The target is an EAL domain-containing protein from Leuconostoc.

Target sequence: MEKQFYFNAQPIVALNNYREYDVQFYELLLREVTTNCFPGQKFFDLIANETGNARFMLFFEQQIRLILQSKKINTVSINLDTVQLDYAATYIFLEKLSDLSAAIILEITEREYSAKTTTITDFILFAKSQGYRIVLDDIDVHSHLEAAEVDALGIIGVKISHEVIHKLPMPSFRRRITRFNAKMAAIHVDVIMEGVAEEAQVVRLFDLGIKYQQGYHFANQDMML

Starting binder sequence: GADELFDEAITLIDRAMKLAKAYVSGKGDIKDVEETKKQIIVVGKKLAKGSSELFDHALMTIQHHAKKDPKAAYIYADLIEIFKALQ

The predicted pose of the binder on its target:
């Protein structure tokens, strides 16, 4: 497994001002050794059954333990695919890592949540019972997801998809982001902007109150793992 | 090797889970459940000698199914005790 896959650690930062920031945690991104890209169908084929998913989750646990033991990274976020929530090994993985749960954030996409609301809600309750923090990923600012629903999940943050950052120059989009950020602040949920590639975007997002940011602009802080 | 024993153990445990669900809903035969549990014990003994890590995962898989389906939890109880003794 370690000859096929590795994890890149991409920082999520908190801006103190336009130029200074502190890394809050690193998102672990699965990569294929031969391409340095996400494995694609190879990964989905592997996790399509209990045995394959069990093998991957054993590998993932070992990698997370090595990463956190290094003391170079204190907190990581990880992604779980919705199909993995049907397998025992996923819950065993979380139970086994519960000794480190304060250092591990789970990322769930809004699309996955909307598609399997009961399954994802039950999963979030289980994960929180083990001590994990949860972030809701790939949020569209046009989402119909109500603040009260987000509050009921008891998650710590939401990520705005990189797909919309090109709209940042538009005043109507900036007003929408500002309203969304205010709604999340009212329920103590942090907002993270993905896909930040340029200093101008950093400055504009910070002026809108979005201090948590992720993207290629911060790539000098990436860790190859 | 230990990897092949693990794959066999996980497959058998998944089969036992499905048979246990069917039985407690009135659709299966307890003999099928008990036969599958015997096979799990045979593989589990071999796995315990081969890899403590993989054996512990197999035990946790059985425990997961017992927690997930309280109606079937009694079916797993003796299997859990046998596996704990093999640790």

Every structure and every effect on binding described here is computed rather than measured.

## Design 1: D7W+M60D+H64I

The combination D7W+M60D+H64I brings a large predicted loss against the starting binder, our baseline. There, binder D7 on helix 1 rests against target T51 and forms a salt bridge with target R55. On helix 3, M60 covers target I92 and K96, and H64 meets target A88 and Y91. The mutant cannot be placed reliably on the target. A carboxylate beside I92 is a plausible liability, but the mutations cannot be judged separately.

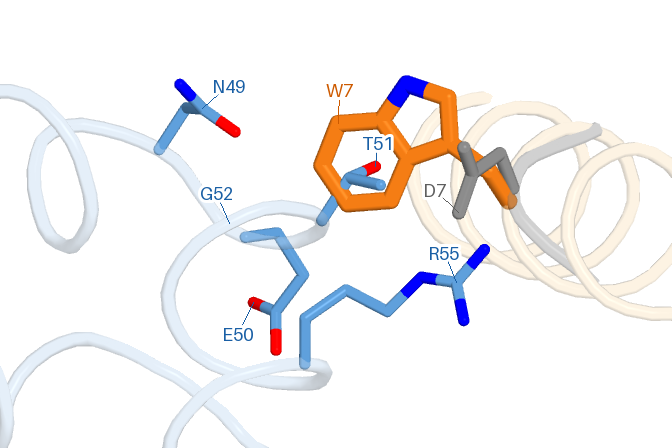
D7W overlaid on the baseline pose near target T51 and R55, with the old side chain gray, the new one orange and target residues blue. Only one of the repeated predictions is pictured each time, with dashes for its possible hydrogen bonds; a bond that most other predictions lack is treated as absent in the text.

## Design 2: T61D

T61D alone causes a large predicted loss. Binder T61, on helix 3, only grazes target A88 and I92, yet with aspartate there no dependable complex emerges. Probably the charge would have to shed water against a nonpolar surface that offers nothing in return.

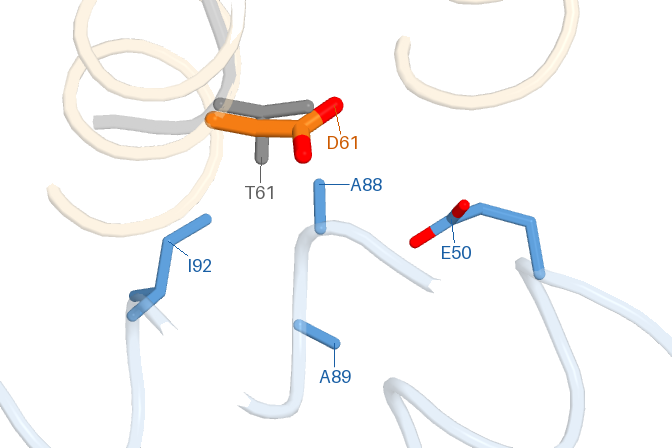
T61D overlaid on the baseline pose, with target E50, A88, A89 and I92.

## Design 3: D3S

With D3S, predicted binding is essentially unchanged. Binder D3, on helix 1, lies against target R55 and pairs with its charge. Serine makes a hydrogen bond to the same arginine, which seems an adequate substitute. The baseline keeps D3.

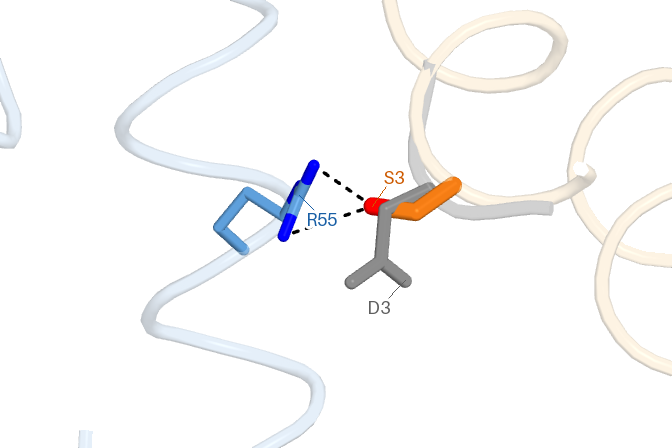
D3S beside target R55.

## Design 4: F6W+D7E+H64M

A predicted loss follows from F6W+D7E+H64M. On binder helix 1, W6 covers target A54, R55 and L58 as phenylalanine does, and E7 preserves the salt bridge to R55. M64 keeps target A88 and Y91 while reaching I92 and E95. Binder H65 and K68 pick up target A88 and Y91 respectively, while binder H57 loses target A89. The broader contact does not explain the loss, and no single mutation can be blamed.

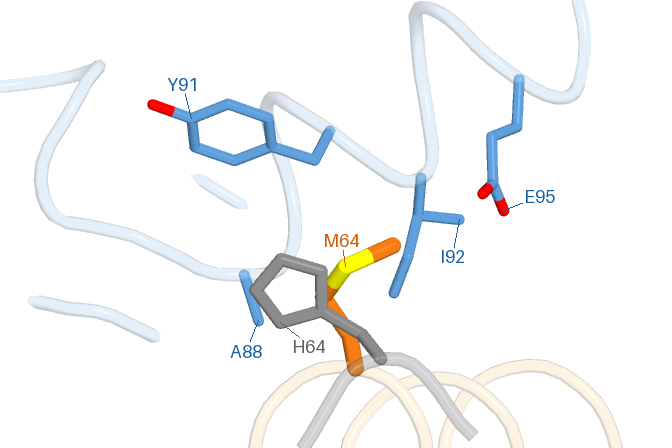
H64M with target A88, Y91, I92 and E95.

## Design 5: H57V

H57V comes out as a predicted loss. The ring of binder H57, on helix 3, sits among target L58, A89 and I92, whereas valine just brushes L58, I92 and K96. Although valine is more hydrophobic, it appears too short to fill this patch.

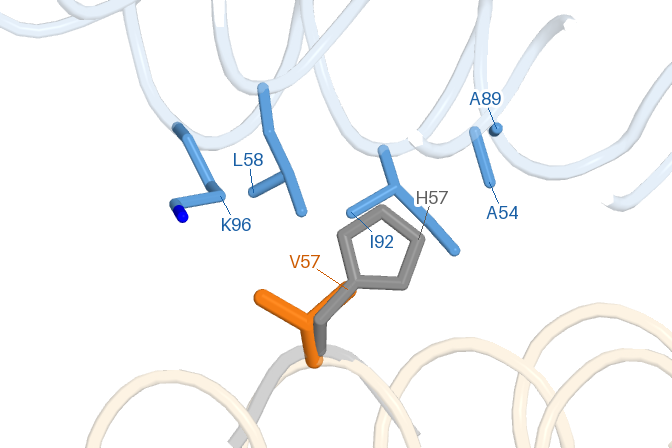
H57V with target L58, A89, I92 and K96.

## Design 6: K67H

For K67H, the result is a predicted loss. Neither side chain at this helix 3 position holds a lasting contact with the target, so the contacts offer no explanation.

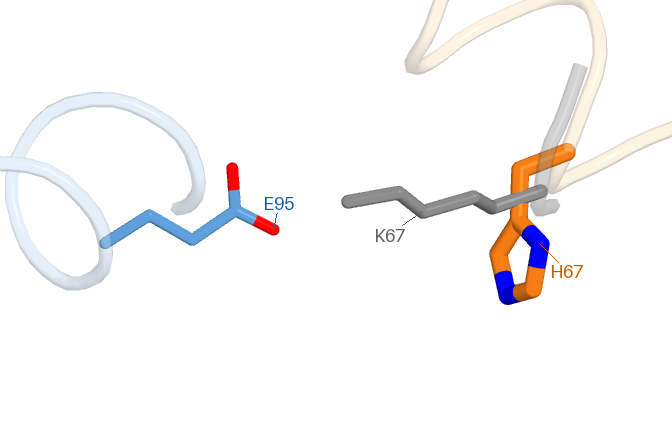
K67H with target E95.

## Design 7: M60A

M60A produces a predicted loss. Methionine spans target I92 and K96, while alanine reaches only I92. The stem of a lysine is a useful nonpolar surface, and giving it up is the likely cost.

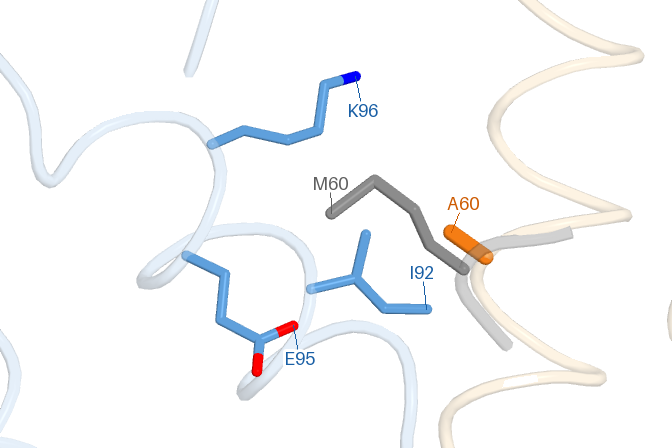
M60A with target I92, E95 and K96.

## Design 8: D7V

D7V leaves predicted binding about where it is. Valine keeps the contact with target T51 but gives up the salt bridge to target R55. That ion pair may be worth little, or nonpolar contact with T51 may make up for it. The starting binder remains the baseline.

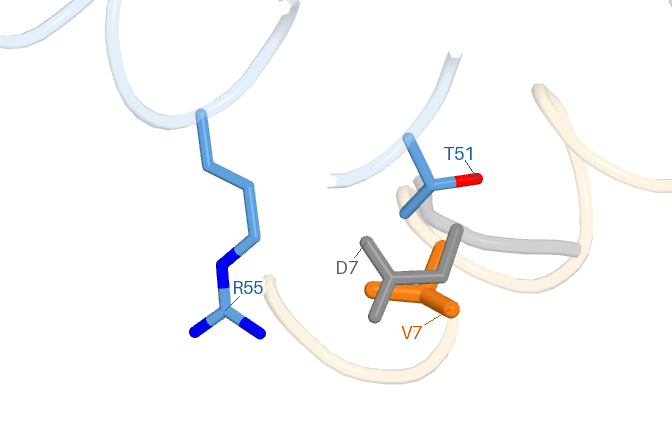
D7V with target T51 and R55.

## Design 9: D3E+L5I+H57W

Together, D3E+L5I+H57W give a predicted gain. Binder E3 retains the salt bridge to target R55, and position 5, also on helix 1, has no stable target contact before or after. W57 keeps histidine's contacts with target L58, A89 and I92 and extends to target M57, F93 and K96. Binder I10 also picks up target A54.

A broad indole filling this largely hydrophobic patch is the likeliest explanation, though H57W is not tested alone. All three mutations enter the baseline.

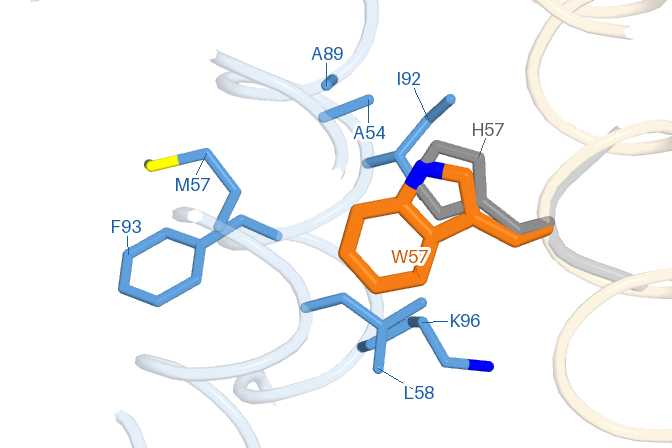
H57W among target M57, L58, A89, I92, F93 and K96.

## Design 10: A77R

Against the new baseline, A77R registers a predicted loss. Binder position 77 is on helix 4, and neither alanine nor arginine engages the target steadily. An effect on the binder's own fold is possible, but the contacts do not tell us.

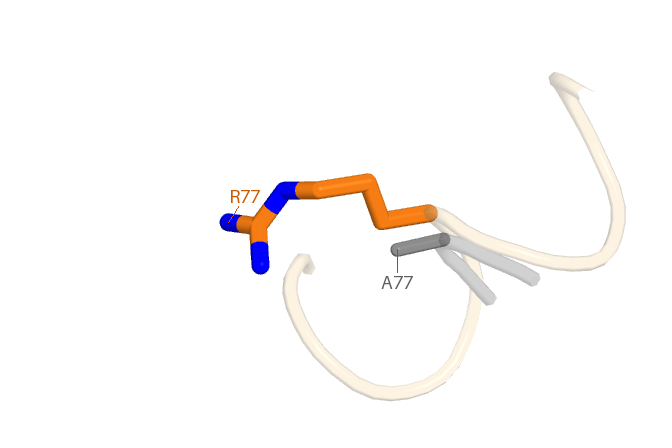
A77R, with no target residue near enough to draw.

## Design 11: D7E+D14G+M60I

D7E+D14G+M60I leads to a large predicted loss. In the baseline, binder D7 meets target T51 and R55, D14 on helix 1 lies against the similarly charged target E50, and M60 covers target I92 and K96. The mutant's placement is too uncertain to read. Glycine removes a possible repulsion but tends to destabilize helices, and branched isoleucine lacks methionine's reach. Either could contribute, as could E7.

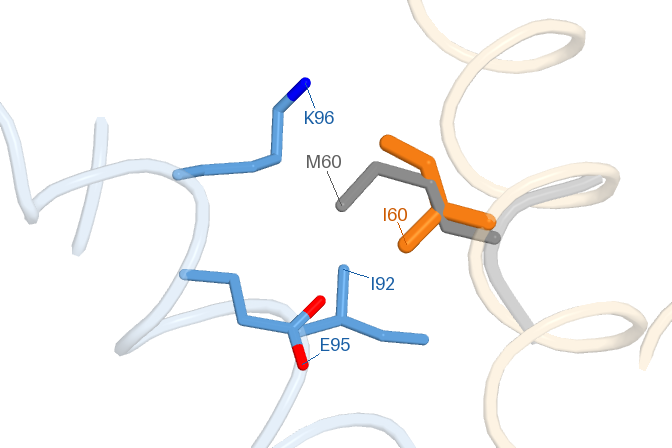
M60I overlaid on the baseline pose, with target I92, E95 and K96.

## Design 12: H64L

The predicted loss from H64L is large. Histidine lies against target A88 and Y91, and with leucine the binder finds no convincing orientation. Hydrophobicity alone seems insufficient here, so the flat ring or its polar nitrogens may matter.

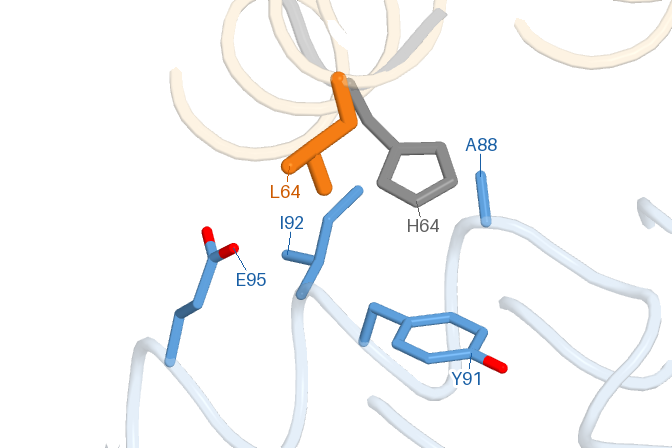
H64L overlaid on the baseline pose, with target A88, Y91, I92 and E95.

## Design 13: W57D

W57D incurs a large predicted loss. It removes the indole that spans target M57, L58, A89, I92, F93 and K96, and no trustworthy complex remains. Aspartate presumably leaves the patch unfilled while pressing a charge toward it. Taken with valine and histidine, this suggests a preference for a large ring.

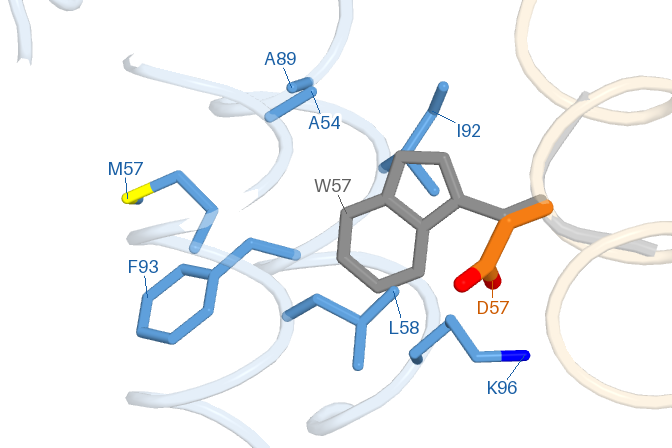
W57D overlaid on the baseline pose, among target M57, L58, A89, I92, F93 and K96.

## Design 14: D14E+D56Y+M60F

With D14E+D56Y+M60F comes a large predicted loss. Binder D14 sits by target E50, and glutamate would keep that pairing of like charges. On helix 3, tyrosine cannot make the salt bridge that D56 forms with target K96, and rigid phenylalanine may fit target I92 and K96 less well than flexible M60. These remain guesses, since the mutations come together and the new arrangement is unresolved.

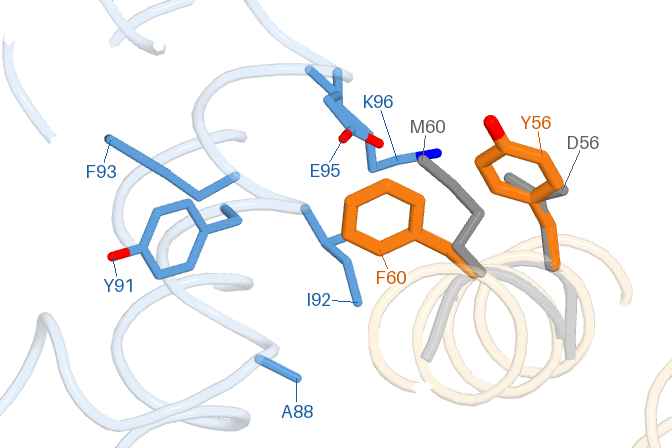
M60F and D56Y overlaid on the baseline pose, near target I92, E95 and K96.

## Design 15: H64R

H64R results in a large predicted loss. Histidine's fit against target A88 and Y91 gives way to a complex too uncertain to interpret. Since arginine is polar and leucine is not, their shared outcome points toward histidine's compact shape more than polarity alone.

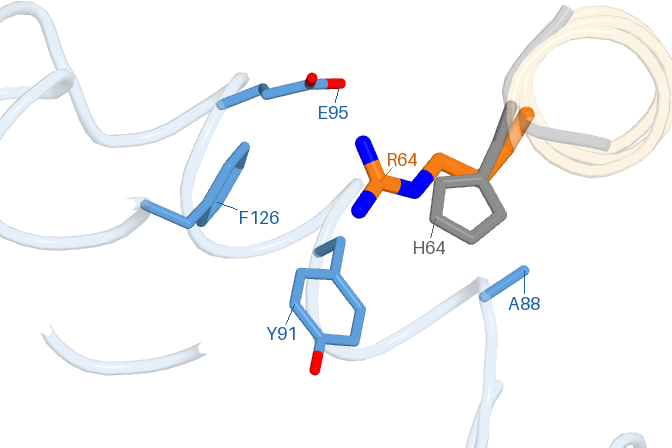
H64R with target A88, Y91, E95 and F126.

## Design 16: L54H

L54H yields a predicted gain and joins the baseline. At this helix 3 position, both leucine and histidine lean on target L58, while elsewhere binder I10 adds a contact with target T51. The binder may settle a little differently, but the local contacts do not show why histidine is preferred.

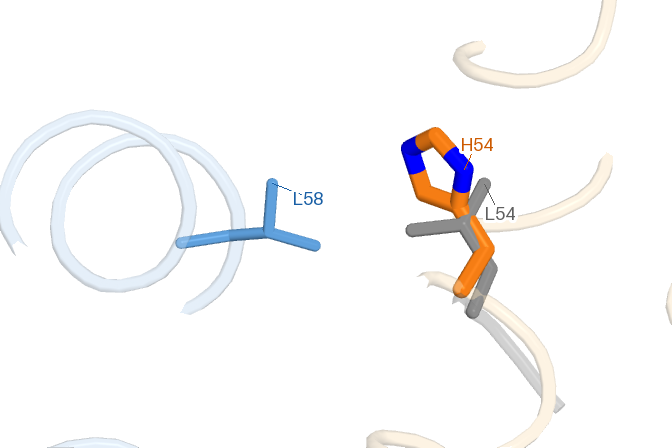
L54H beside target L58.

## Design 17: H65F

H65F delivers a predicted gain. Binder H65, on helix 3, scarcely reaches target A88, whereas phenylalanine sits against both A88 and target E50. Binder T11, on helix 1, also acquires a backbone hydrogen bond with target T51. The larger, nonpolar ring probably suits the alanine methyl group and the glutamate's carbon stem. F65 is carried into the baseline.

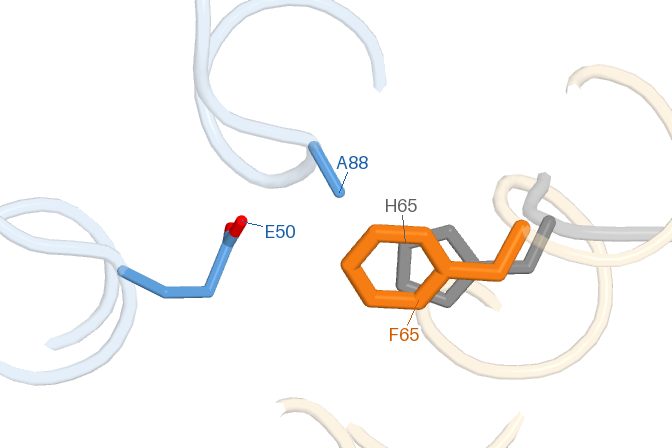
H65F with target E50 and A88.

## Design 18: E53S+D56Y+H64M

E53S+D56Y+H64M shows a large predicted loss. Binder E53, on helix 3, lies near the like charge of target E61 but also rests on target Q62 and hydrogen bonds to it; serine only skims Q62. Binder D56 has just a marginal contact with target K96 in this baseline, and tyrosine has no steady partner. M64 retains target A88 and Y91, while binder W57 loses a contact with target E61.

The missing hydrogen bond may matter, as may the loss of the H64 ring, but neither is isolated here. The baseline stands.

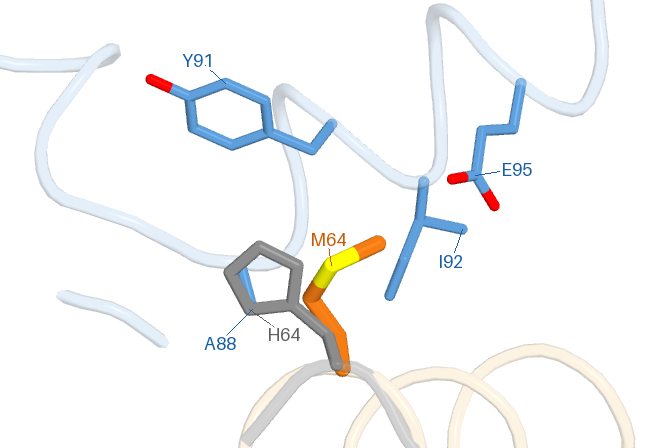
H64M beside target A88, Y91, I92 and E95.

## What the predictions favor

The best binder overall is design 17, which carries D3E+L5I+L54H+H57W+H65F and shows a large predicted gain over the start, with a confidently modelled interface.

Final binder sequence: GAEEIFDEAITLIDRAMKLAKAYVSGKGDIKDVEETKKQIIVVGKKLAKGSSEHFDWALMTIQHFAKKDPKAAYIYADLIEIFKALQ

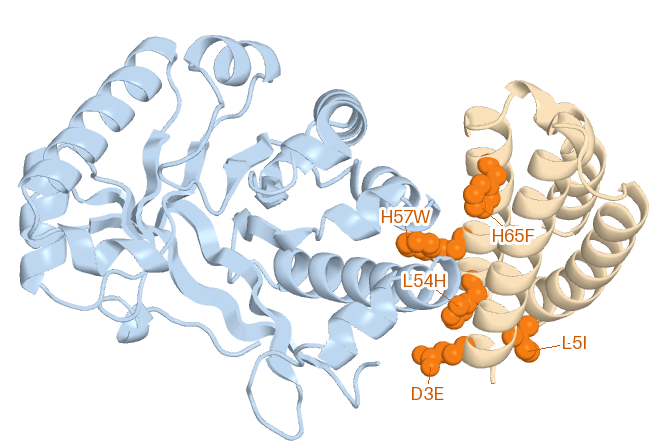
The final complex, with the target pale blue, the binder pale orange and side chains that differ from the start as orange spheres.

The predictions favor a helix 3 that lays well-fitted rings across the target's nonpolar surface. Binder position 57 does best with tryptophan, over target M57, L58, A89, I92 and F93, and position 65 with phenylalanine, against target E50 and A88. Histidine is preferred to leucine at binder position 54. It is also worth keeping at 64, beside target Y91, since every design that replaces it shows a predicted loss. Binder position 60 appears to need methionine's flexible reach toward target I92 and K96.

On helix 1, binder F6 and I10 supply nonpolar contact around target A54, and T11 hydrogen bonds to target T51. Binder positions 3 and 7 are more forgiving, as either salt bridge to target R55 can go individually with little predicted change. The hydrogen bond from binder E53 to target Q62 may be worth preserving.

The predictions argue against aspartate at binder positions 57 and 61, short side chains at 57 and 60, and leucine or arginine at 64. They also caution against treating positions without steady target contacts, such as the binder's 67 and 77, as free to change.